# Reading an antibody interface with major cold shock protein

The target is major cold shock protein: MAVGTVKWFNAEKGYGFIAPEDNSADVFVHFSAIQGNGFKELQENDRVEFETQDGPKGLQAANVTKL

The starting antibody Fv, numbered sequentially along each chain: VH: QVQLVQSGAEVKKPGASVKVSCKASGYTFTDYSINWMRQAPGQGLEWMGWIFPYNGKTTYADKFQGRVTFTLDTSISTAYMELSRLRSDDTAVYYCAREDRETYGGLAYWGQGTLVTVSS VL: DVVMTQSPLSLPVTLGQPASISCRSSQSVTINPTYSLLHWYLQKPGQSPQLLIYLGSNRLSGVPDRFSGSGSGTDFTLKISRVEAEDVGVYYCMQTGLDPDTFGQGTKLEIK

Predicted complex (target, then binder):
Amino acid sequence: MAVGTVKWFNAEKGYGFIAPEDNSADVFVHFSAIQGNGFKELQENDRVEFETQDGPKGLQAANVTKL
Amino acid sequence: QVQLVQSGAEVKKPGASVKVSCKASGYTFTDYSINWMRQAPGQGLEWMGWIFPYNGKTTYADKFQGRVTFTLDTSISTAYMELSRLRSDDTAVYYCAREDRETYGGLAYWGQGTLVTVSS
Amino acid sequence: DVVMTQSPLSLPVTLGQPASISCRSSQSVTINPTYSLLHWYLQKPGQSPQLLIYLGSNRLSGVPDRFSGSGSGTDFTLKISRVEAEDVGVYYCMQTGLDPDTFGQGTKLEIK
Repeated sequence: MAVGTVKWFNAEKGYGFIAPEDNSADVFVHFSAIQGNGFKELQENDRVEFETQDGPKGLQAANVTKL
Repeated sequence: QVQLVQSGAEVKKPGASVKVSCKASGYTFTDYSINWMRQAPGQGLEWMGWIFPYNGKTTYADKFQGRVTFTLDTSISTAYMELSRLRSDDTAVYYCAREDRETYGGLAYWGQGTLVTVSS
Repeated sequence: DVVMTQSPLSLPVTLGQPASISCRSSQSVTINPTYSLLHWYLQKPGQSPQLLIYLGSNRLSGVPDRFSGSGSGTDFTLKISRVEAEDVGVYYCMQTGLDPDTFGQGTKLEIK
């Protein structure tokens, strides 16, 4: 589990990036990785907990939860 | 099943306005953007802009700024495109399409198109 | 605005032979690490466009595997390994990585 801050998220297209707190590389996030009900989106500067995983196009976030 | 059904063909005089409807079904209307494109006879696709029903935000291509307006009636899951001050070169097929988050902005669902003919 | 330039604009192909269509963007449309916000459509005669490939290389469900997309940054290619009669139409690339979204001019594929 890692913690980071949402760098940006495009709600219309359903993707964005998380800047990890440990200053490792930004992690791609797709809306389908966001936990919860309703319309899944993130806001710039949201603090999130997440896992990283290998996706078909490279490293991406999984099990993203707002803190 | 996702469907976008557009209003029927229209014939207009120069200087008039046209309002094309795009009725959505099979999904939560407020969750996905509606994009508008047009295609003049024998020409390529031209992006006109989009509206996001979740928050009502619109973006218009510069070419159409000031002449096109996108609106919604969320109670009937319908998007509208109104183009004013029509000219003969506005003759085209107008399309609505849903922008999908699952395809990262790809347009997976298109309406059947609405022919607008502008003639004197 | 990001300009999308397709080549060729007209592509006559012998049935059963491969076809290749190029799309070049005026700015990179690739987001970290290999997410290219570049999509390919086919418009068959008399029909609405249909999405074939998203994110540069992902085939939409139901699209035959003879279609493949590749490329990154500013240079993208759609390939058809063996052209069939049903592949006739106009192919468009579209980028969604930079506002506003923009289409290429189209490539008309015909059987010669």

Every structure and binding outcome here is a computed prediction, not a measurement.

## The aromatic face and its neighbours

Would you expect light-chain I31L to loosen this binder's hold on the target?

Prediction: No, the hold is about the same. In CDR-L1, isoleucine rests against target strand residues Y15 and F17. Leucine keeps both and also reaches target W8. Either hydrophobic side chain seems to suit these rings, and the added contact brings no evident gain. The starting sequence remains the working design.

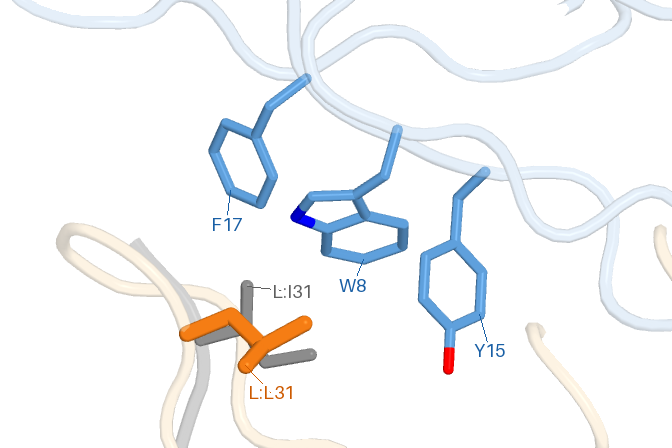
Light-chain I31L, with the old side chain in gray, the new one in orange, and target W8, Y15 and F17 in blue. These views use one predicted model apiece and draw its polar contacts as dashes; the discussion ignores those that don't recur across predictions.

What is the expected binding outcome of heavy-chain S33N with heavy-chain E102W?

Prediction: Probably diminished binding. Heavy-chain S33 in CDR-H1 has no consistent target contact, while E102 in CDR-H3 lies against the target's helical F31. Tryptophan might be too bulky there, but the mutant cannot be placed reliably and either substitution could be responsible. Neither is kept.

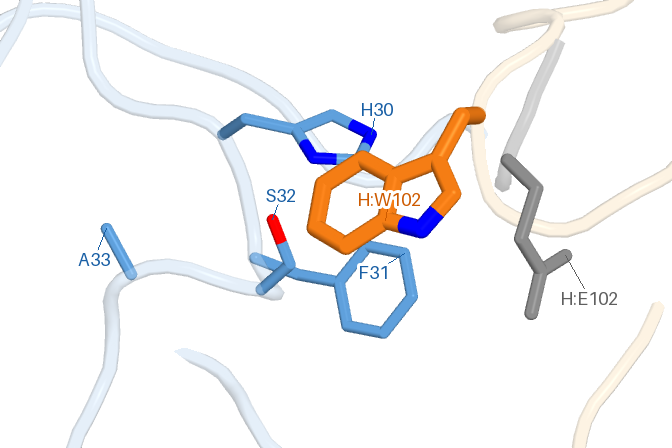
Heavy-chain E102W, overlaid on the earlier pose, beside target H30, F31, S32 and A33.

Can you tell whether heavy-chain Y104Q with light-chain I31D improves or worsens binding?

Prediction: It worsens it greatly. Heavy-chain Y104 in CDR-H3 nestles against target Y15, F28 and H30, and light-chain I31 covers target Y15 and F17. The mutant's pose is uncertain, but glutamine and charged aspartate are plausibly poor partners for this aromatic surface. Both are discarded.

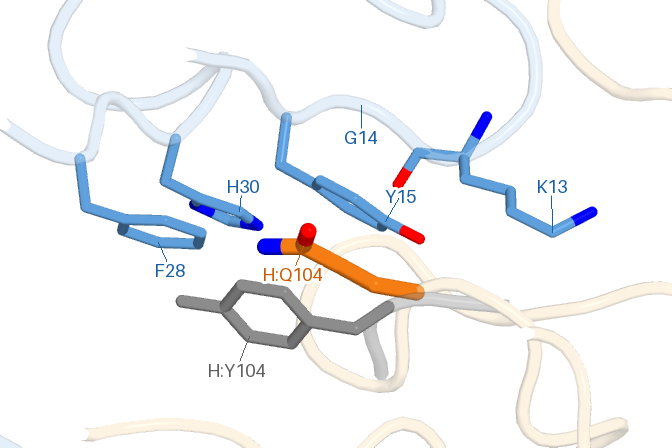
Heavy-chain Y104Q, placed on the earlier pose, with target K13, G14, Y15, F28 and H30.

With light-chain P33L and D101S, is binding tightened or loosened?

Prediction: Much loosened, by the look of it. Light-chain D101 in CDR-L3 forms a salt bridge with target K13, which neutral serine cannot reproduce. Light-chain P33 makes no lasting contact, though proline may help shape CDR-L1. With no dependable structure for the mutant, both explanations remain open. The working design stands.

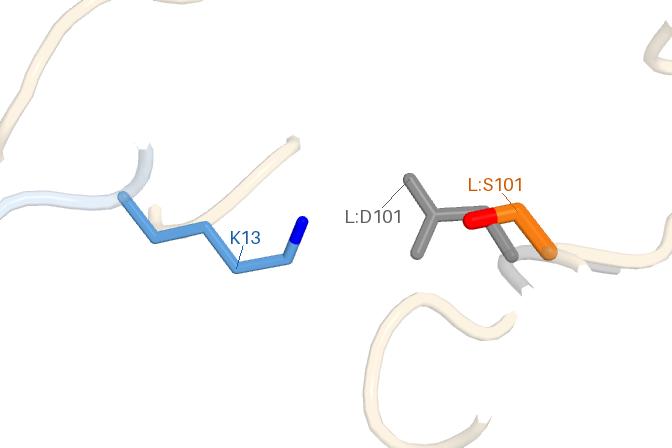
Light-chain D101S, superimposed on the earlier pose, near target K13.

Would you expect heavy-chain G105S to loosen the hold?

Prediction: No, it is essentially unchanged. This CDR-H3 glycine only grazes target K13, whereas serine meets target Y15 and the pose shifts. Heavy-chain D31 trades target F39 for S32, heavy-chain Y32 reaches target H30, and heavy-chain W50 reaches target K13, while heavy-chain F52 loses target A11 and F39. Gains and losses may cancel, and glycine stays.

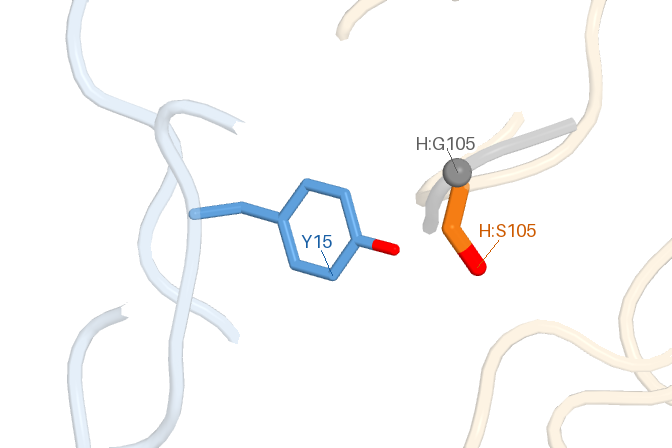
Heavy-chain G105S beside target Y15, with the old binder laid onto the new pose.

## CDR-L1 and the heavy-chain loops

What is the expected outcome of heavy-chain D100S with light-chain N32F?

Prediction: Probably weaker binding. Light-chain N32 in CDR-L1 touches target F17, while heavy-chain D100 in CDR-H3 has no regular partner on the target. Phenylalanine can pair well with another ring, but may lack room here. Alternatively, the aspartate may support its own loop. No trustworthy pose emerges to settle this, and the pair is dropped.

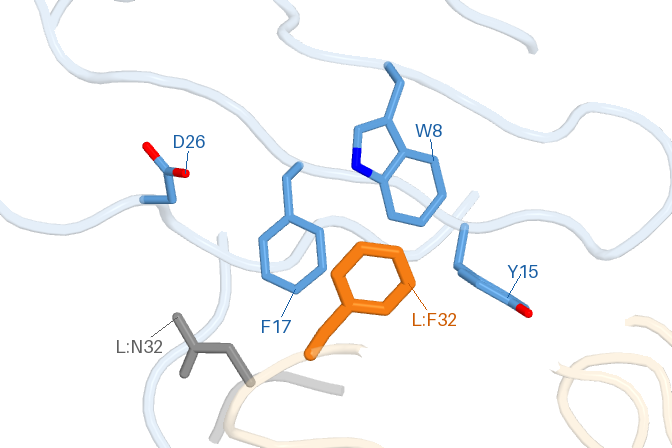
Light-chain N32F, overlaid on the earlier pose, with target W8, Y15, F17 and D26.

Does heavy-chain Y54T with light-chain N32H improve or worsen binding?

Prediction: It worsens it. Heavy-chain Y54 in CDR-H2 lies against target loop residues F39 and E41 and hydrogen-bonds to the latter. Threonine is probably too short to do both jobs, although histidine could also disturb the light-chain contact with target F17. The mutant's own contacts are unresolved, and it is set aside.

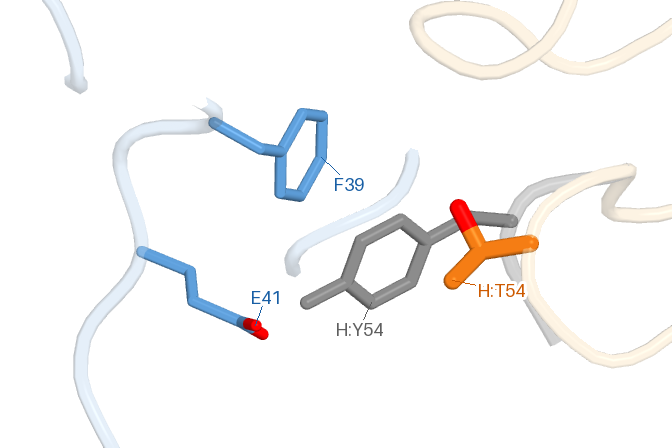
Heavy-chain Y54T, placed on the earlier pose, near target F39 and E41.

With heavy-chain S33F and light-chain Y35E, is binding tightened or loosened?

Prediction: Loosened, it appears. Light-chain Y35 in CDR-L1 contacts target F28 and K57 and hydrogen-bonds to target Q60. Glutamate could attract the lysine, but gives up the ring's broad surface. Phenylalanine meanwhile adds bulk where heavy-chain S33 has no stable contact. The pose is too uncertain to separate these effects, so the starting sequence continues as the working design.

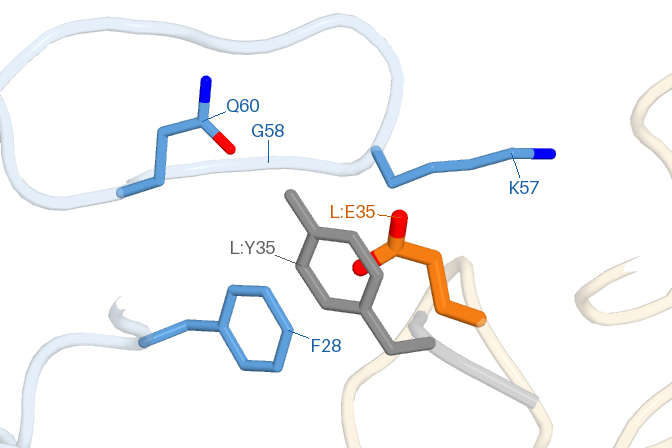
Light-chain Y35E, superimposed on the earlier pose, with target F28, K57, G58 and Q60.

## Around target K13, F39 and K57

Would you expect heavy-chain D31S with light-chain D101E to loosen the hold?

Prediction: No, it stays much the same. In CDR-H1, serine meets target F39 as aspartate does, and in CDR-L3, glutamate preserves the salt bridge to target K13. This suggests that the first contact needs no charge and the second tolerates a longer acid. Neither substitution is carried forward.

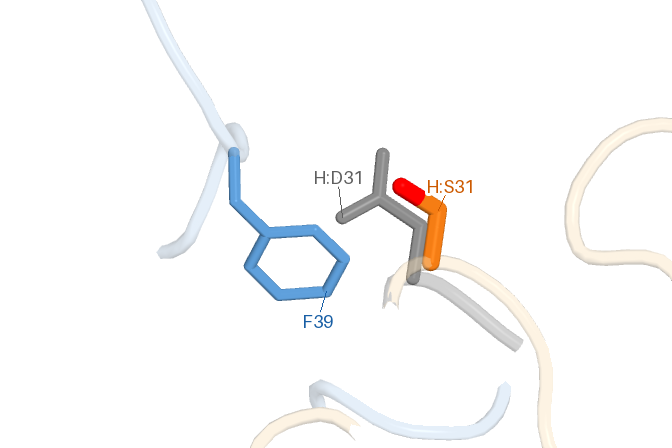
Heavy-chain D31S beside target F39.

What is the expected binding outcome of light-chain N58D and T96A?

Prediction: Probably improved binding. Light-chain N58 in CDR-L2 only brushes target K57, whereas aspartate forms a salt bridge with it. In CDR-L3, alanine retains threonine's contact with target K13. Heavy-chain R101 also gains contact with target E12 and loses a hydrogen bond to the backbone of target A11. The new charge pair is a plausible explanation, but neither substitution is tested alone. Both enter the working design.

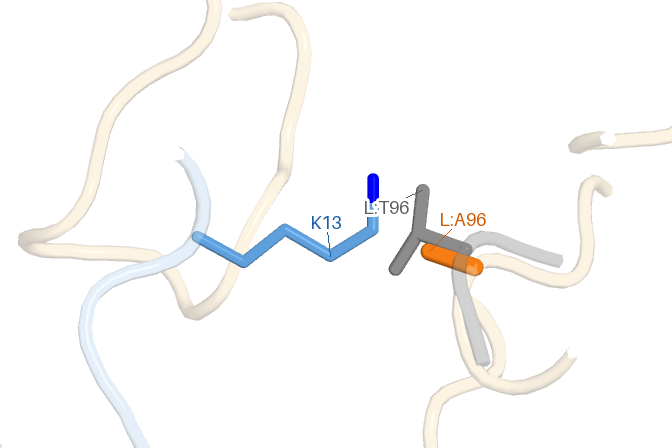
Light-chain T96A next to target K13.

Can you tell whether heavy-chain Y54V with light-chain A96S improves or worsens binding?

Prediction: It worsens it sharply. Valine still touches target F39 but loses tyrosine's packing and hydrogen bond with target E41. Light-chain S96 makes a backbone hydrogen bond to target K13 in place of alanine's packing, and light-chain N32 loses target F17. The missing tyrosine contacts may well matter, though serine could share the blame. The pair is rejected.

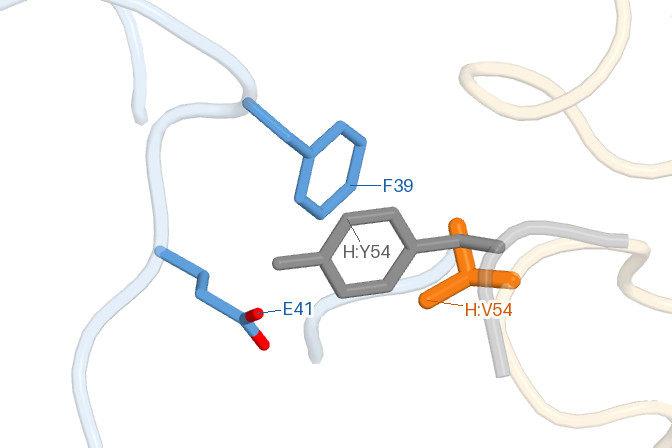
Heavy-chain Y54V with target F39 and E41.

With heavy-chain Y54S and G105A, is binding tightened or loosened?

Prediction: Greatly loosened, by the look of it. No reliable pose results. Serine lacks the ring that spans target F39 and E41, and alanine may constrain CDR-H3 where glycine skims target K13. Every mutant replacing heavy-chain Y54 so far fares worse, which points to the tyrosine, although each carries a second substitution. The working design is unchanged.

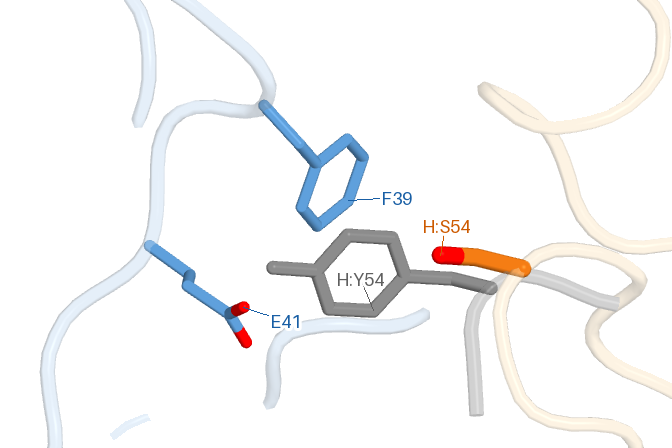
Heavy-chain Y54S near target F39 and E41.

## CDR-H3 and the flanking contacts

Would you expect heavy-chain Y104D to loosen the hold?

Prediction: Yes, severely. As a lone substitution, this isolates the tyrosine lying against target Y15, F28 and H30. The new contacts cannot be assigned with confidence, but aspartate offers little packing surface and is costly to bury. Loss of the ring also fits the earlier mutant with glutamine here. Tyrosine stays.

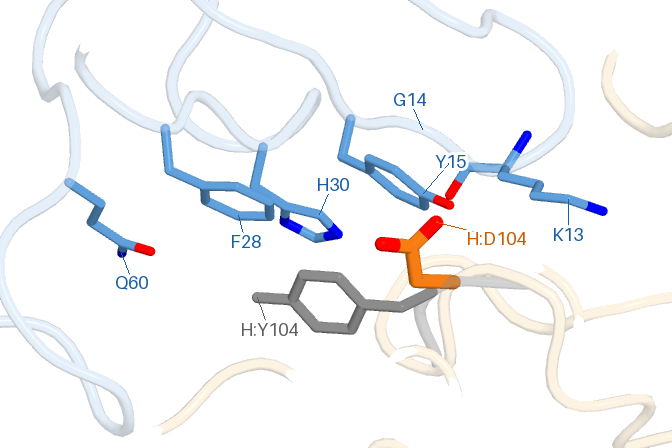
Heavy-chain Y104D, overlaid on the earlier pose, with target K13, G14, Y15, F28, H30 and Q60.

What is the expected outcome of light-chain T34G and D58W?

Prediction: Probably stronger binding. Tryptophan replaces the salt bridge to target K57 with packing against target P56 and K57. Glycine gives up threonine's packing and hydrogen bond to that lysine's backbone, and hardly reaches it. A broad ring suits proline and lysine's hydrocarbon stem, and glycine may make room, though their contributions cannot be separated.

Elsewhere, heavy-chain R101 regains its bond to target A11, heavy-chain Y104 exchanges target Y15 for K57, and light-chain N32 reaches target F28. Light-chain I31 loses target F17, and light-chain S57 loses its hydrogen bond to target K57. Both substitutions join the working design.

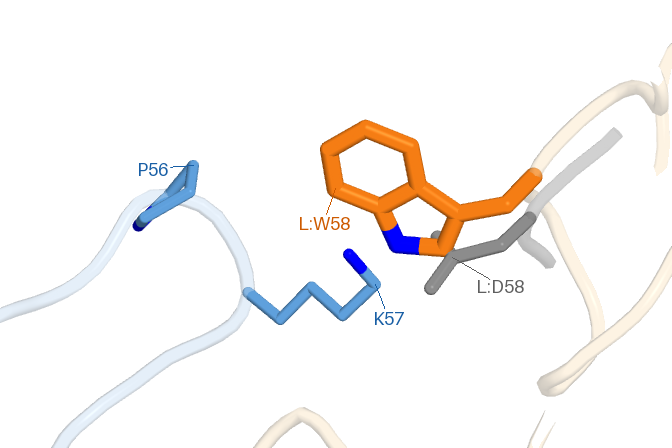
Light-chain D58W beside target P56 and K57.

Does heavy-chain F52W with light-chain W58N improve or worsen binding?

Prediction: It worsens it greatly. In CDR-H2, tryptophan meets target A11, E12 and F39 just as phenylalanine does, so those contacts do not explain the drop. The restored light-chain asparagine loses target P56 and scarcely meets K57. Heavy-chain Y104 and light-chain L55 also lose target K57, and light-chain Y35 loses target G58. Reduced packing around this loop seems the likelier cause, though the heavy-chain change is not cleared. Neither is adopted.

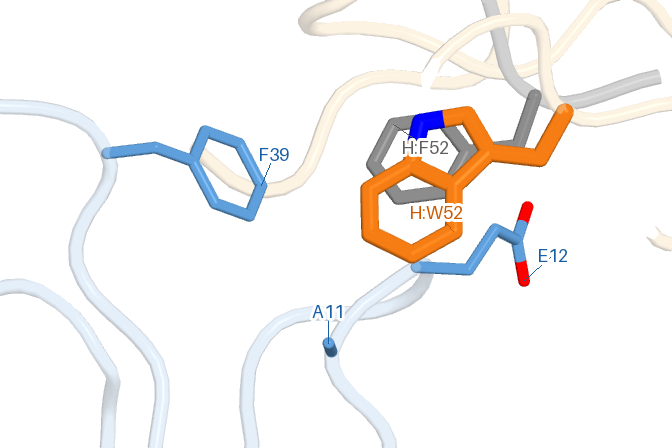
Heavy-chain F52W with target A11, E12 and F39.

With heavy-chain E99R, is binding tightened or loosened?

Prediction: Tightened, by the look of it. This CDR-H3 glutamate forms a salt bridge with target K13. Arginine instead pairs with neighbouring target E12 and lies against both residues, while heavy-chain S33 gains packing and a hydrogen bond with target E12. Arginine's charge sits close to that of target K13, a cost perhaps softened by the light-chain acids paired with that lysine. The substitution is kept.

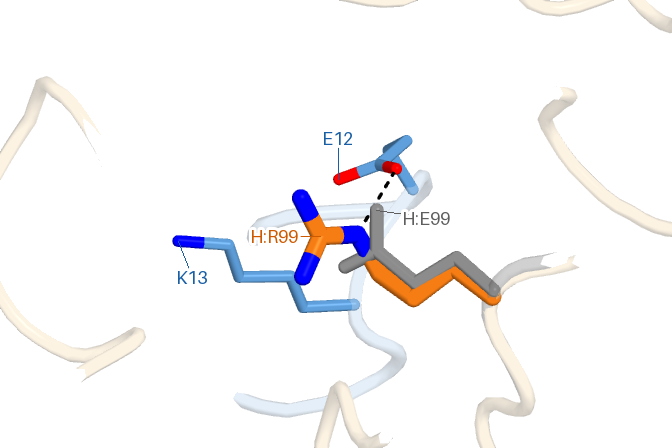
Heavy-chain E99R beside target E12 and K13.

## The whole interface

The best design overall carries heavy-chain E99R and light-chain T34G, N58W and T96A. It has a confidently modelled interface and is predicted to bind far better than the start.

Its sequence: VH: QVQLVQSGAEVKKPGASVKVSCKASGYTFTDYSINWMRQAPGQGLEWMGWIFPYNGKTTYADKFQGRVTFTLDTSISTAYMELSRLRSDDTAVYYCARRDRETYGGLAYWGQGTLVTVSS VL: DVVMTQSPLSLPVTLGQPASISCRSSQSVTINPGYSLLHWYLQKPGQSPQLLIYLGSWRLSGVPDRFSGSGSGTDFTLKISRVEAEDVGVYYCMQAGLDPDTFGQGTKLEIK

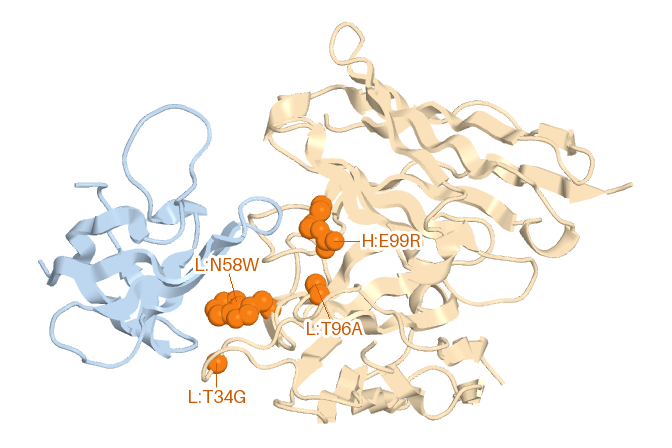
The final complex, with the target in pale blue, the binder in pale orange, and side chains that differ from the start as orange spheres.

The predictions favor aromatic and hydrophobic cover for target Y15, F17, F28 and H30. Tyrosine at heavy-chain 104 has the clearest support, joined by light-chain Y35 and isoleucine or leucine at light-chain 31. Heavy-chain F52 and Y54 cover target F39, with the tyrosine also bonding to target E41. Heavy-chain R101, never varied, reaches across to the backbone of target A11 and K40.

At the target's charged loops, the predictions favor arginine at heavy-chain 99 for target E12, and acids at light-chain 99 and 101 for target K13, with alanine at light-chain 96 nearby. For target P56 and K57, they prefer light-chain W58 together with G34, even over a salt bridge.

They argue against small or acidic replacements for the interface tyrosines, and more tentatively against neutralizing light-chain D101 or adding large rings at heavy-chain 33 and 102 or light-chain 32.